Q: The target is an immunity protein 30 domain-containing protein from Clostridium, possibly a single domain of it, and the binder is a 90-residue minibinder.

Target sequence: MTKNEVLDMLRSKVGHDDFEYIQEEMVSEIEQCENQFDFIEPILKLMEDNPDADFGVPGALTHFIENFSHKGYEELLLQSVRCKPTAHNVWLLHRAWNDANDPMHDEYENLAEYLKSMSNLSEDVKSQLEMF

Starting design: MEEFTEEDKKFAKKILKIKKQYDLSTVKGVKDFLLDGVFLLNRSKASELMRELLKEFVKEVQKIIKENKNPMKPVEVALSEFFEKLAKLQ

Backbone model:
């Protein structure tokens, strides 16, 4: 499948009963691609665009993007959270923060503290920030 | 109520299913597991009894991690006891 075909399949199936299975299938397709890293930003965007959807805890897409930990994923995650904080990407930020030895740990913590100072966050985002 | 509900059994089953997705031999893996457990609890219909059980477990493990230079042996014991409790609900 092409990159666009994979992303279109994911977009069409968000919120459907079989979405957990579709995530697994699409990750399998992505893993056969040469430029797997190029899927991280569109996957984060899919999560931003569907803040109330269940992507799993974790889920196949989350496992896939976290395979790129310390390989550039975290910069894209920080960008996603800065652009549109949601309960899901704040939860991803907390997972990254859980590694106290990560050289970017202070950046995750600083972003979480900045978000806590904001007055216009939804209750589910505030709830995620309290878990830090 | 002093009894675990069917929703509590569903939550416990979900926790027991997902635990293999974590490296519970590491502090990060345990922290990720605790975080995701609370996230699942907040989306569940679990009773107040189950919520208190998870809350006390999370506090216990967080305290062990914070207070010990080498926390993984006592964390392993706490995890084993918690998983045994959840397995009894099945």
């Amino acid at each position: 499948m092409t990159k666009n075909e994979v992303l279109d399949m994911l977009r069409s199936k968000v919120g459907h009963d079989d979405f957990e299975y579709i995530q697994e299938e699409m990750v399998s397709e992505i893993e056969q691609c040469e430029n797997q890293f190029d899927f991280i930003e569109p996957i984060l965007k899919l999560m931003e665009d569907n803040p109330d959807a269940d992507f799993g805890v974790p889920g196949a897409l989350t496992h896939f993007i976290e395979n790129f930990s310390h390989k550039g994923y975290e910069e894209l995650l920080l960008q996603s959270v800065r652009c549109k904080p949601t309960a899901h990407n704040v939860w991803l930020l907390h997972r990254a923060w859980n590694d106290a030895n990560d050289p970017m740990h202070d950046e995750y913590e600083n972003l979480a503290e900045y978000l806590k100072s904001m007055s216009n966050l939804s209750e589910d985002v505030k709830s995620q920030l309290e878990m830090f | 109520m002093e009894e675990f509900t069917e929703e509590d059994k569903k939550f416990a089953k979900k926790i027991l299913k997902i635990k293999k997705q974590y490296d519970l031999s590491t502090v990060k893996g345990v922290k990720d597991f605790l975080l995701d457990g609370v996230f699942l609890l907040n989306r569940s219909k679990a009773s107040e009894l189950m919520r208190e059980l998870l809350k006390e477990f999370v506090k216990e493990v967080q305290k062990i991690i914070k207070e010990n230079k080498n926390p993984m042996k006592p964390v392993e014991v706490a995890l084993s006891e918690f998983f045994e409790k959840l397995a009894k609900l099945q």

How does the binder sit?

A: All structures and outcomes here are computed predictions, not laboratory measurements. The binder leans mainly on its second helix. Its L35, V38, F39 and L40 cover a patch that includes the target's V57, W91, H94 and M131. Binder D36 hydrogen-bonds to target W91 and forms a salt bridge with R95, while binder R43 pairs with target D54. The binder's K28, K31 and D32 gather around target N98. From the first helix, Q21 rests against target P58 and hydrogen-bonds to H63.

Q: What happens with L40→F?

A: Predicted binding is reduced. Phenylalanine touches target V57 as leucine does, gaining no new partner, and binder Q21 loses contact with target P58. The larger ring may shift the fit slightly. The starting design remains the current lead.

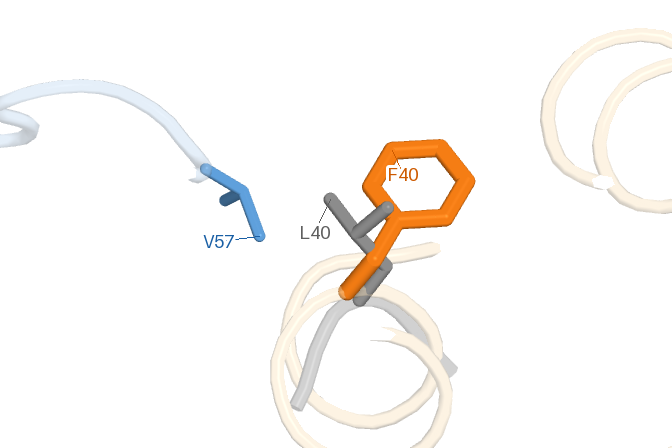
L40→F beside target V57, with the old side chain in gray, the new one in orange and target residues in blue. Only one of the repeated predictions is pictured each time, with dashes for its possible hydrogen bonds; the discussion ignores those that don't recur across predictions.

Q: And L35→V?

A: The modelled interaction is about as strong, so the mutation is not kept. The shorter valine still reaches target H94 and M131, but not W91 or R95. Binder Q21 loses its contacts and K28 a hydrogen bond, while binder K31 picks up a backbone hydrogen bond to target N98, and binder V58 and Q62 reach M131. Gains and losses may offset each other.

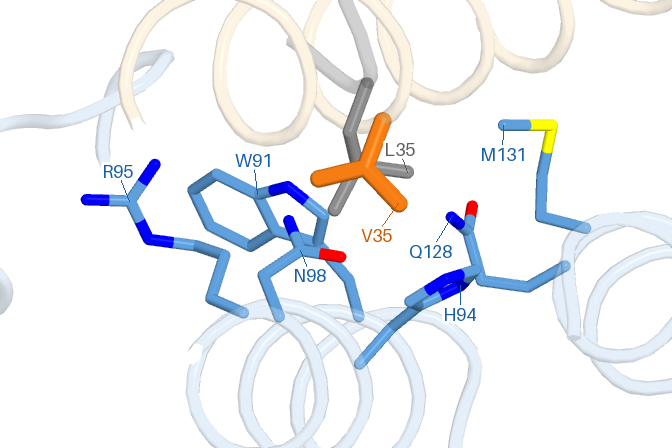
L35→V with target W91, H94, R95 and M131.

Q: What does D36→Y do?

A: Predicted binding is sharply reduced, and the binder can no longer be placed reliably. Aspartate fits against target V57 and W91, hydrogen-bonds to W91 and pairs with the positive R95. Tyrosine removes the charge and adds a bulky ring, and either change could be responsible. The current lead keeps D36.

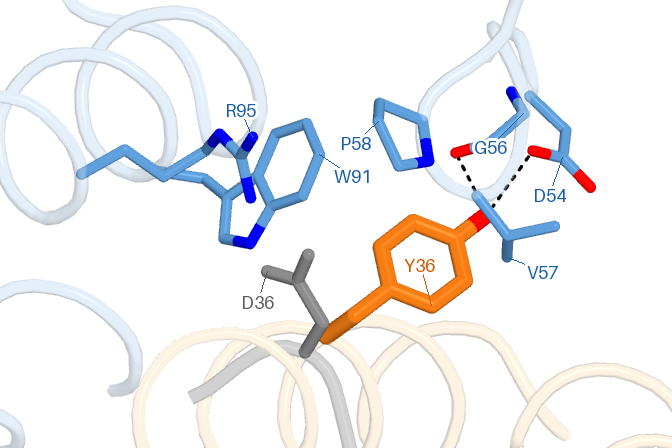
D36→Y with target V57, W91 and R95.

Q: How about K31→Y + D36→F + R43→I?

A: The modelled interaction gets much weaker, with no dependable arrangement to inspect, and the variant is dropped. It removes the charges behind the salt bridges to target R95 and D54, and replaces the lysine beside N98. The tyrosine result makes position 36 a suspect, but the three effects cannot be separated.

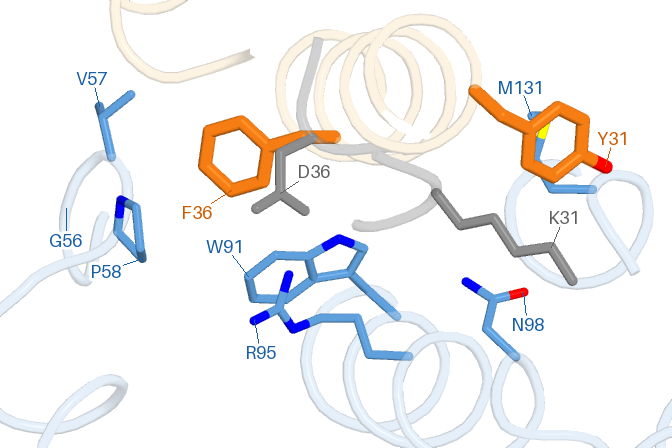
D36→F and K31→Y with target V57, W91, R95 and N98.

Q: What comes of N42→K?

A: Predicted binding is improved, and this variant becomes the current lead. The asparagine, on the second helix, has no consistent partner on the target, whereas lysine just grazes S127 and M131. Its long, flexible chain may help it reach this edge of the site, though such light contact explains little.

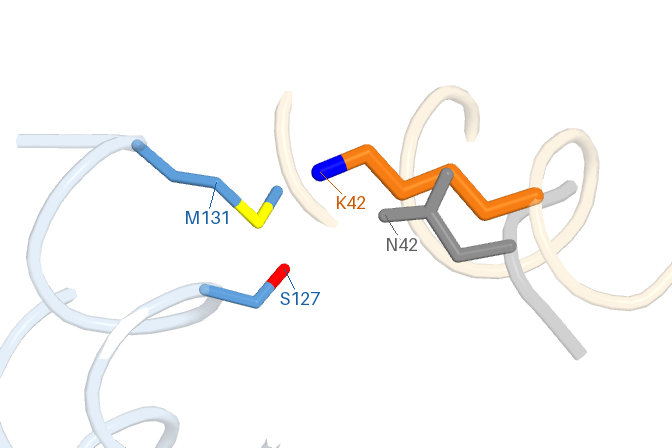
N42→K with target S127 and M131.

Q: How does K31→N + L35→A + F39→Y fare?

A: Predicted binding is greatly reduced, so the current lead stands. No trustworthy complex emerges. Alanine strips away most of the side chain that lies across target W91, H94, R95 and M131. Tyrosine adds a hydroxyl to the ring beside V57 and Q128, and asparagine shortens the residue next to N98. Disturbed nonpolar packing is a plausible cause, without a single culprit.

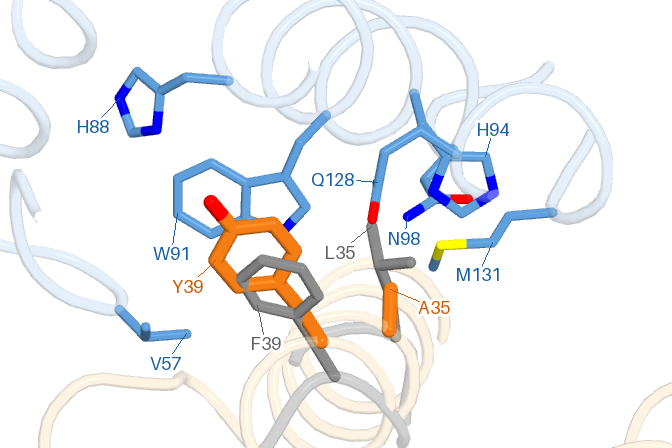
F39→Y and L35→A with target V57, W91, H94, Q128 and M131.

Q: What about Q21→E + L35→T + K42→N?

A: Predicted binding is essentially unchanged, and none of these is carried forward. E21 sits clear of target P58 and H63. T35 keeps only H94 of leucine's partners but hydrogen-bonds to N98, and the restored N42 brushes D124, S127 and Q128. Binder K28 loses its bond to the backbone of target R95, while binder F39 reaches target H88, and binder V58 and Q62 meet M131. As with valine at 35, the interface seems to resettle.

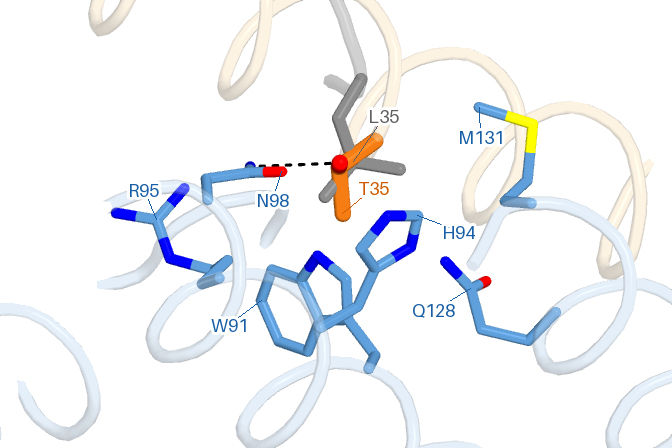
L35→T with target W91, H94, R95, N98 and M131.

Q: And K31→L alone?

A: The modelled interaction holds about level. Leucine lies against target N98, as lysine does, and its backbone adds a hydrogen bond to that residue. This suggests the contact does not need a positive charge. The current lead retains K31.

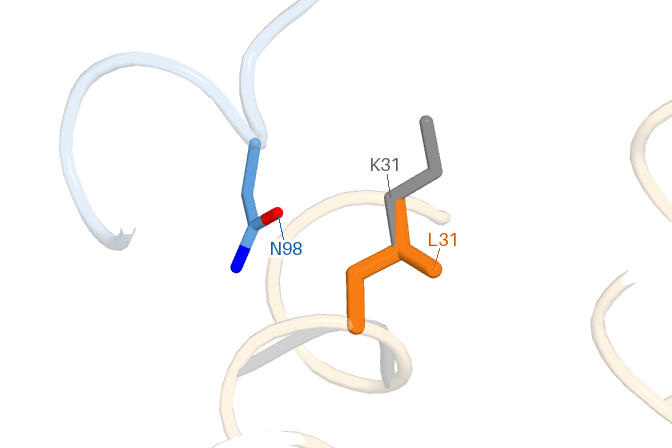
K31→L beside target N98.

Q: What follows from Q21→S + D32→Q + F39→T?

A: The modelled interaction becomes far weaker, and the variant is set aside. The short S21 no longer reaches target P58 or H63. Q32 keeps a hydrogen bond to N98 and adds one to the R95 backbone, while binder K28 loses that same backbone bond and its contact with N98. T39 touches target V57 and W91 but not Q128. Binder K42 and R43 settle against target M131 and V57, respectively, without making up the difference. Losing the large ring at 39 may matter, but that mutation is not isolated.

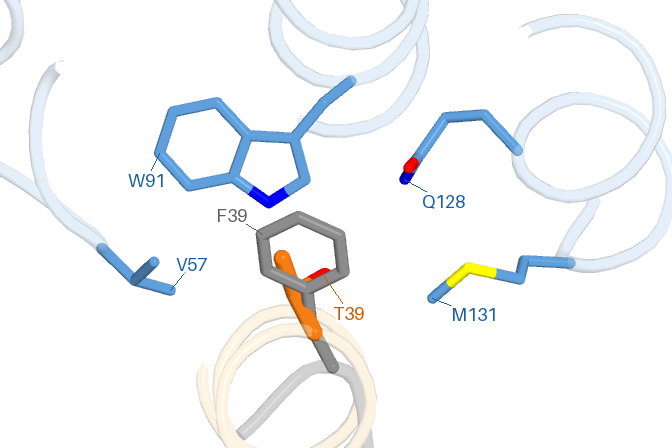
F39→T with target V57, W91, Q128 and M131.

Q: How does Q21→Y + D32→W + L40→Y turn out?

A: Predicted binding is heavily reduced, leaving the binder's position uncertain and the current lead in place. Large aromatics replace the residues that hydrogen-bond to target H63 and N98, along with the leucine against V57. Crowding is a reasonable guess, and it would fit the earlier result with phenylalanine at 40.

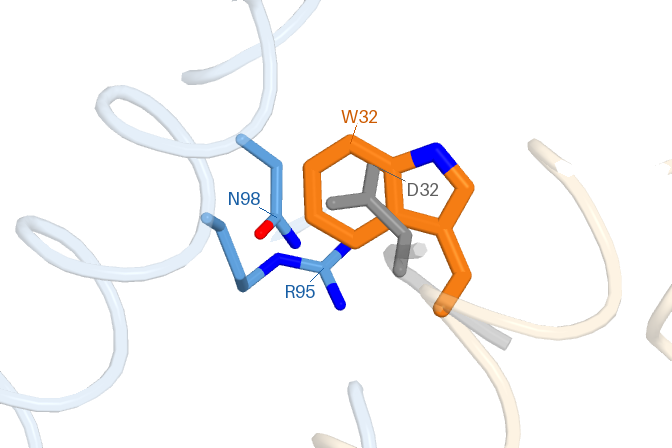
D32→W with target R95 and N98.

Q: What does Q21→E do by itself?

A: It leaves predicted binding about the same. Glutamate has nearly the shape of glutamine and can also accept a hydrogen bond, and here it preserves both the contact with target P58 and the bond to H63. The current lead stays as it is.

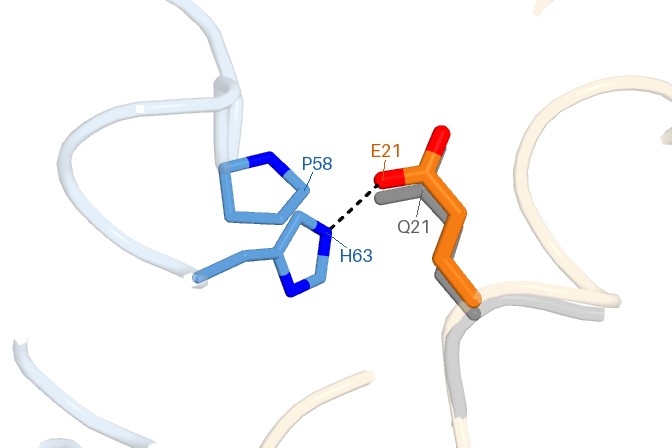
Q21→E with target P58 and H63.

Q: And Q21→E + I65→L?

A: The modelled interaction gets stronger, and both mutations join K42 in the current lead. E21 keeps the hydrogen bond to target H63 but no longer rests against P58. Position 65, in the third helix, has no lasting contact with the target as either residue. Since Q21→E alone is neutral, the gain points to I65→L or to the pairing. Leucine may suit the binder's own fold better, but the contacts do not show why.

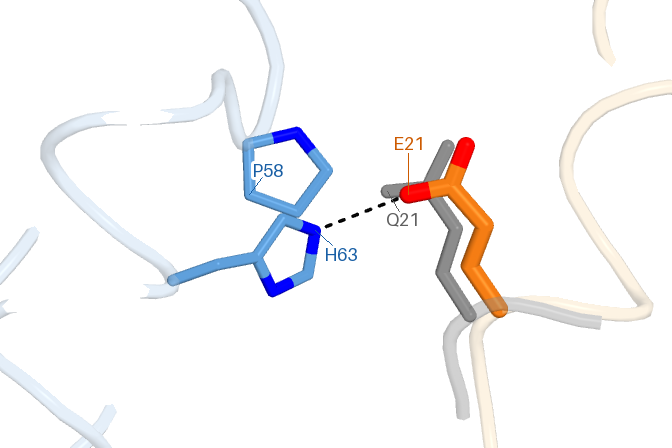
Q21→E in this variant, with target P58 and H63.

Q: What is the result of D32→E + L35→V + F39→Y?

A: Predicted binding is reduced by a wide margin, with no credible docking, so nothing is kept. The mutations lengthen the acid that bonds to target N98, shrink the leucine over W91 and H94, and add a hydroxyl near V57, W91 and Q128. L35→V alone is tolerated in the starting design, so suspicion falls on the other two or on the combination. Both variants with F39→Y fare badly, though each carries other mutations.

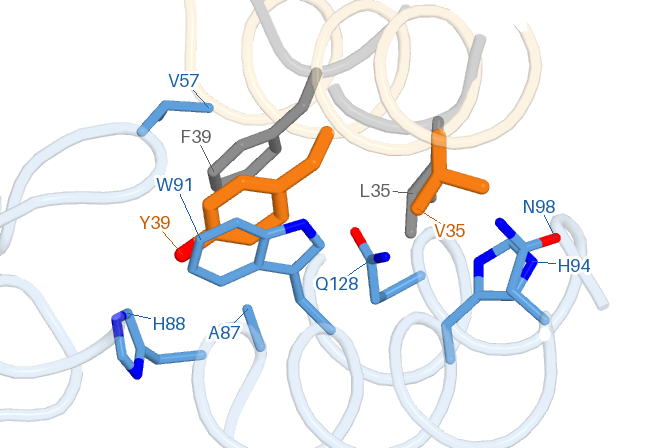
F39→Y and L35→V with target V57, W91, H94 and Q128.

Q: How about L35→A + D36→K + V38→E?

A: The modelled interaction is very much weaker, and the current lead is retained. No convincing complex forms in the prediction. Lysine puts a positive charge where aspartate pairs with target R95, alanine gives up much of leucine's surface, and glutamate replaces the nonpolar valine against M131. Charge repulsion and lost packing could both contribute.

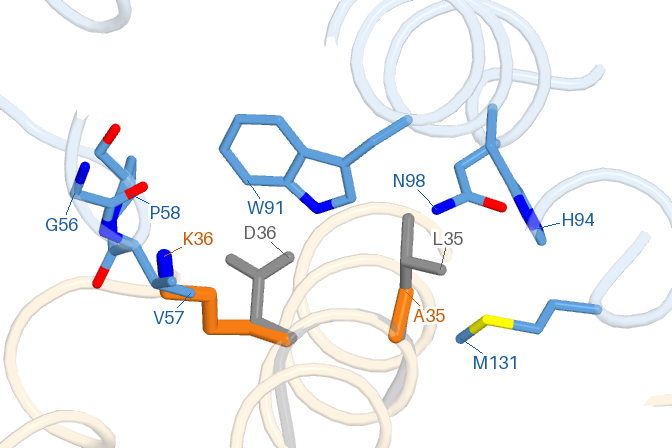
D36→K and L35→A, laid onto the earlier design's pose, with target V57, W91, H94 and M131.

Q: What happens with Y22→V + D36→E?

A: Predicted binding is reduced, and the pair is not adopted. Y22, in a binder loop, lightly touches target P58 and R95, whereas valine falls short of them. E36 preserves the R95 salt bridge and the contacts with V57 and W91, but loses the hydrogen bond to W91. Binder F39 also parts from target Q128. Aspartate's shorter length may be what lets it make both polar interactions, although Y22→V could share the blame.

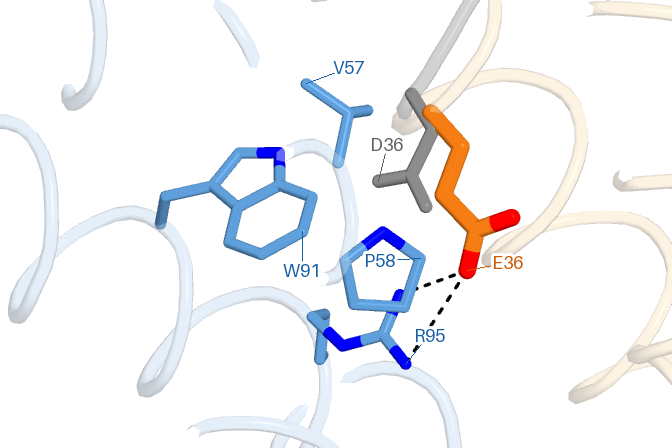
D36→E with target V57, P58, W91 and R95.

Q: And M1→G + L24→F + K31→L?

A: Predicted binding is improved, making this variant the current lead. Positions 1 and 24 lie in binder loops and do not engage the target before or after. L31 sits against target N98 as lysine does, and binder D32 gains a contact with target R95. K31→L alone is neutral in an earlier lead, so the loop mutations may act indirectly, but no single mutation can take the credit.

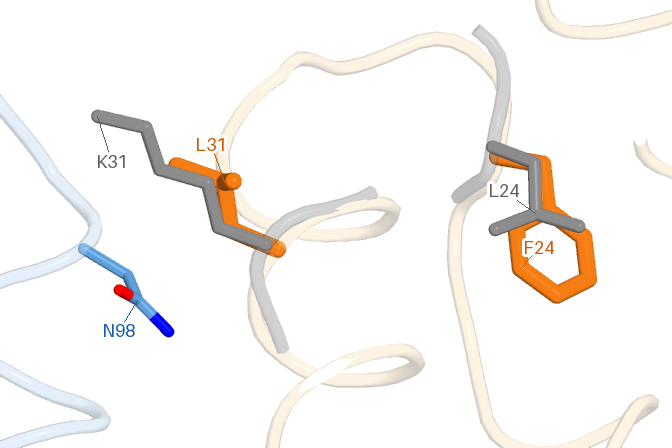
K31→L and L24→F, with target N98.

Q: Which design is best overall?

A: The one carrying M1→G + Q21→E + L24→F + K31→L + N42→K + I65→L. Its predicted binding is greatly improved over the start, and its interface is modelled with confidence. In it, binder K42 hydrogen-bonds to target S127 and lies against M131, and binder Y22 rests against target P58.

Final design: GEEFTEEDKKFAKKILKIKKEYDFSTVKGVLDFLLDGVFLLKRSKASELMRELLKEFVKEVQKILKENKNPMKPVEVALSEFFEKLAKLQ

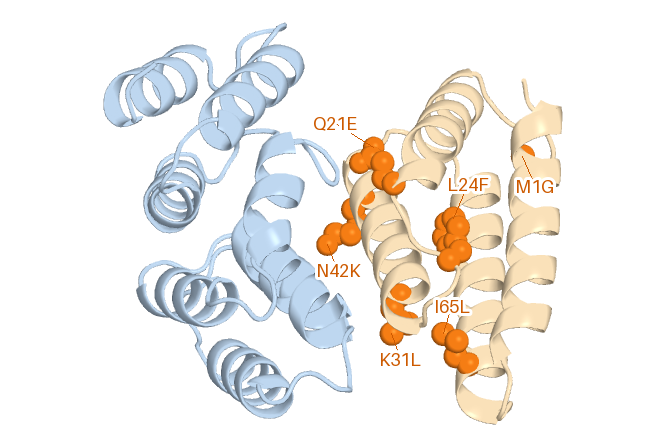
The whole final complex, with the target in pale blue, the binder in pale orange and the side chains that differ from the start as orange spheres.

Q: What does this target want from a binder?

A: The predictions favor a second helix with aspartate at 36, serving both W91 and R95 of the target. Around it they favor nonpolar side chains at L35, V38, F39 and L40, covering the target's V57, W91, H94 and M131. Position 35 can tolerate valine or threonine, while phenylalanine at 40 does worse than leucine.

At the rim, the best design uses K28 and D32 for hydrogen bonds to the target's R95 backbone and N98, and R43 to pair with target D54. Lysine is favored at 42, near target S127. Glutamine or glutamate can serve at 21, facing target H63, and lysine or leucine at 31. Positions off the interface also appear to matter.

The predictions argue against replacing D36, especially with a ring or a positive charge. They also discourage alanine at 35, a charge at 38 and substitutions at 32 or 39, though that evidence comes only from combined mutations.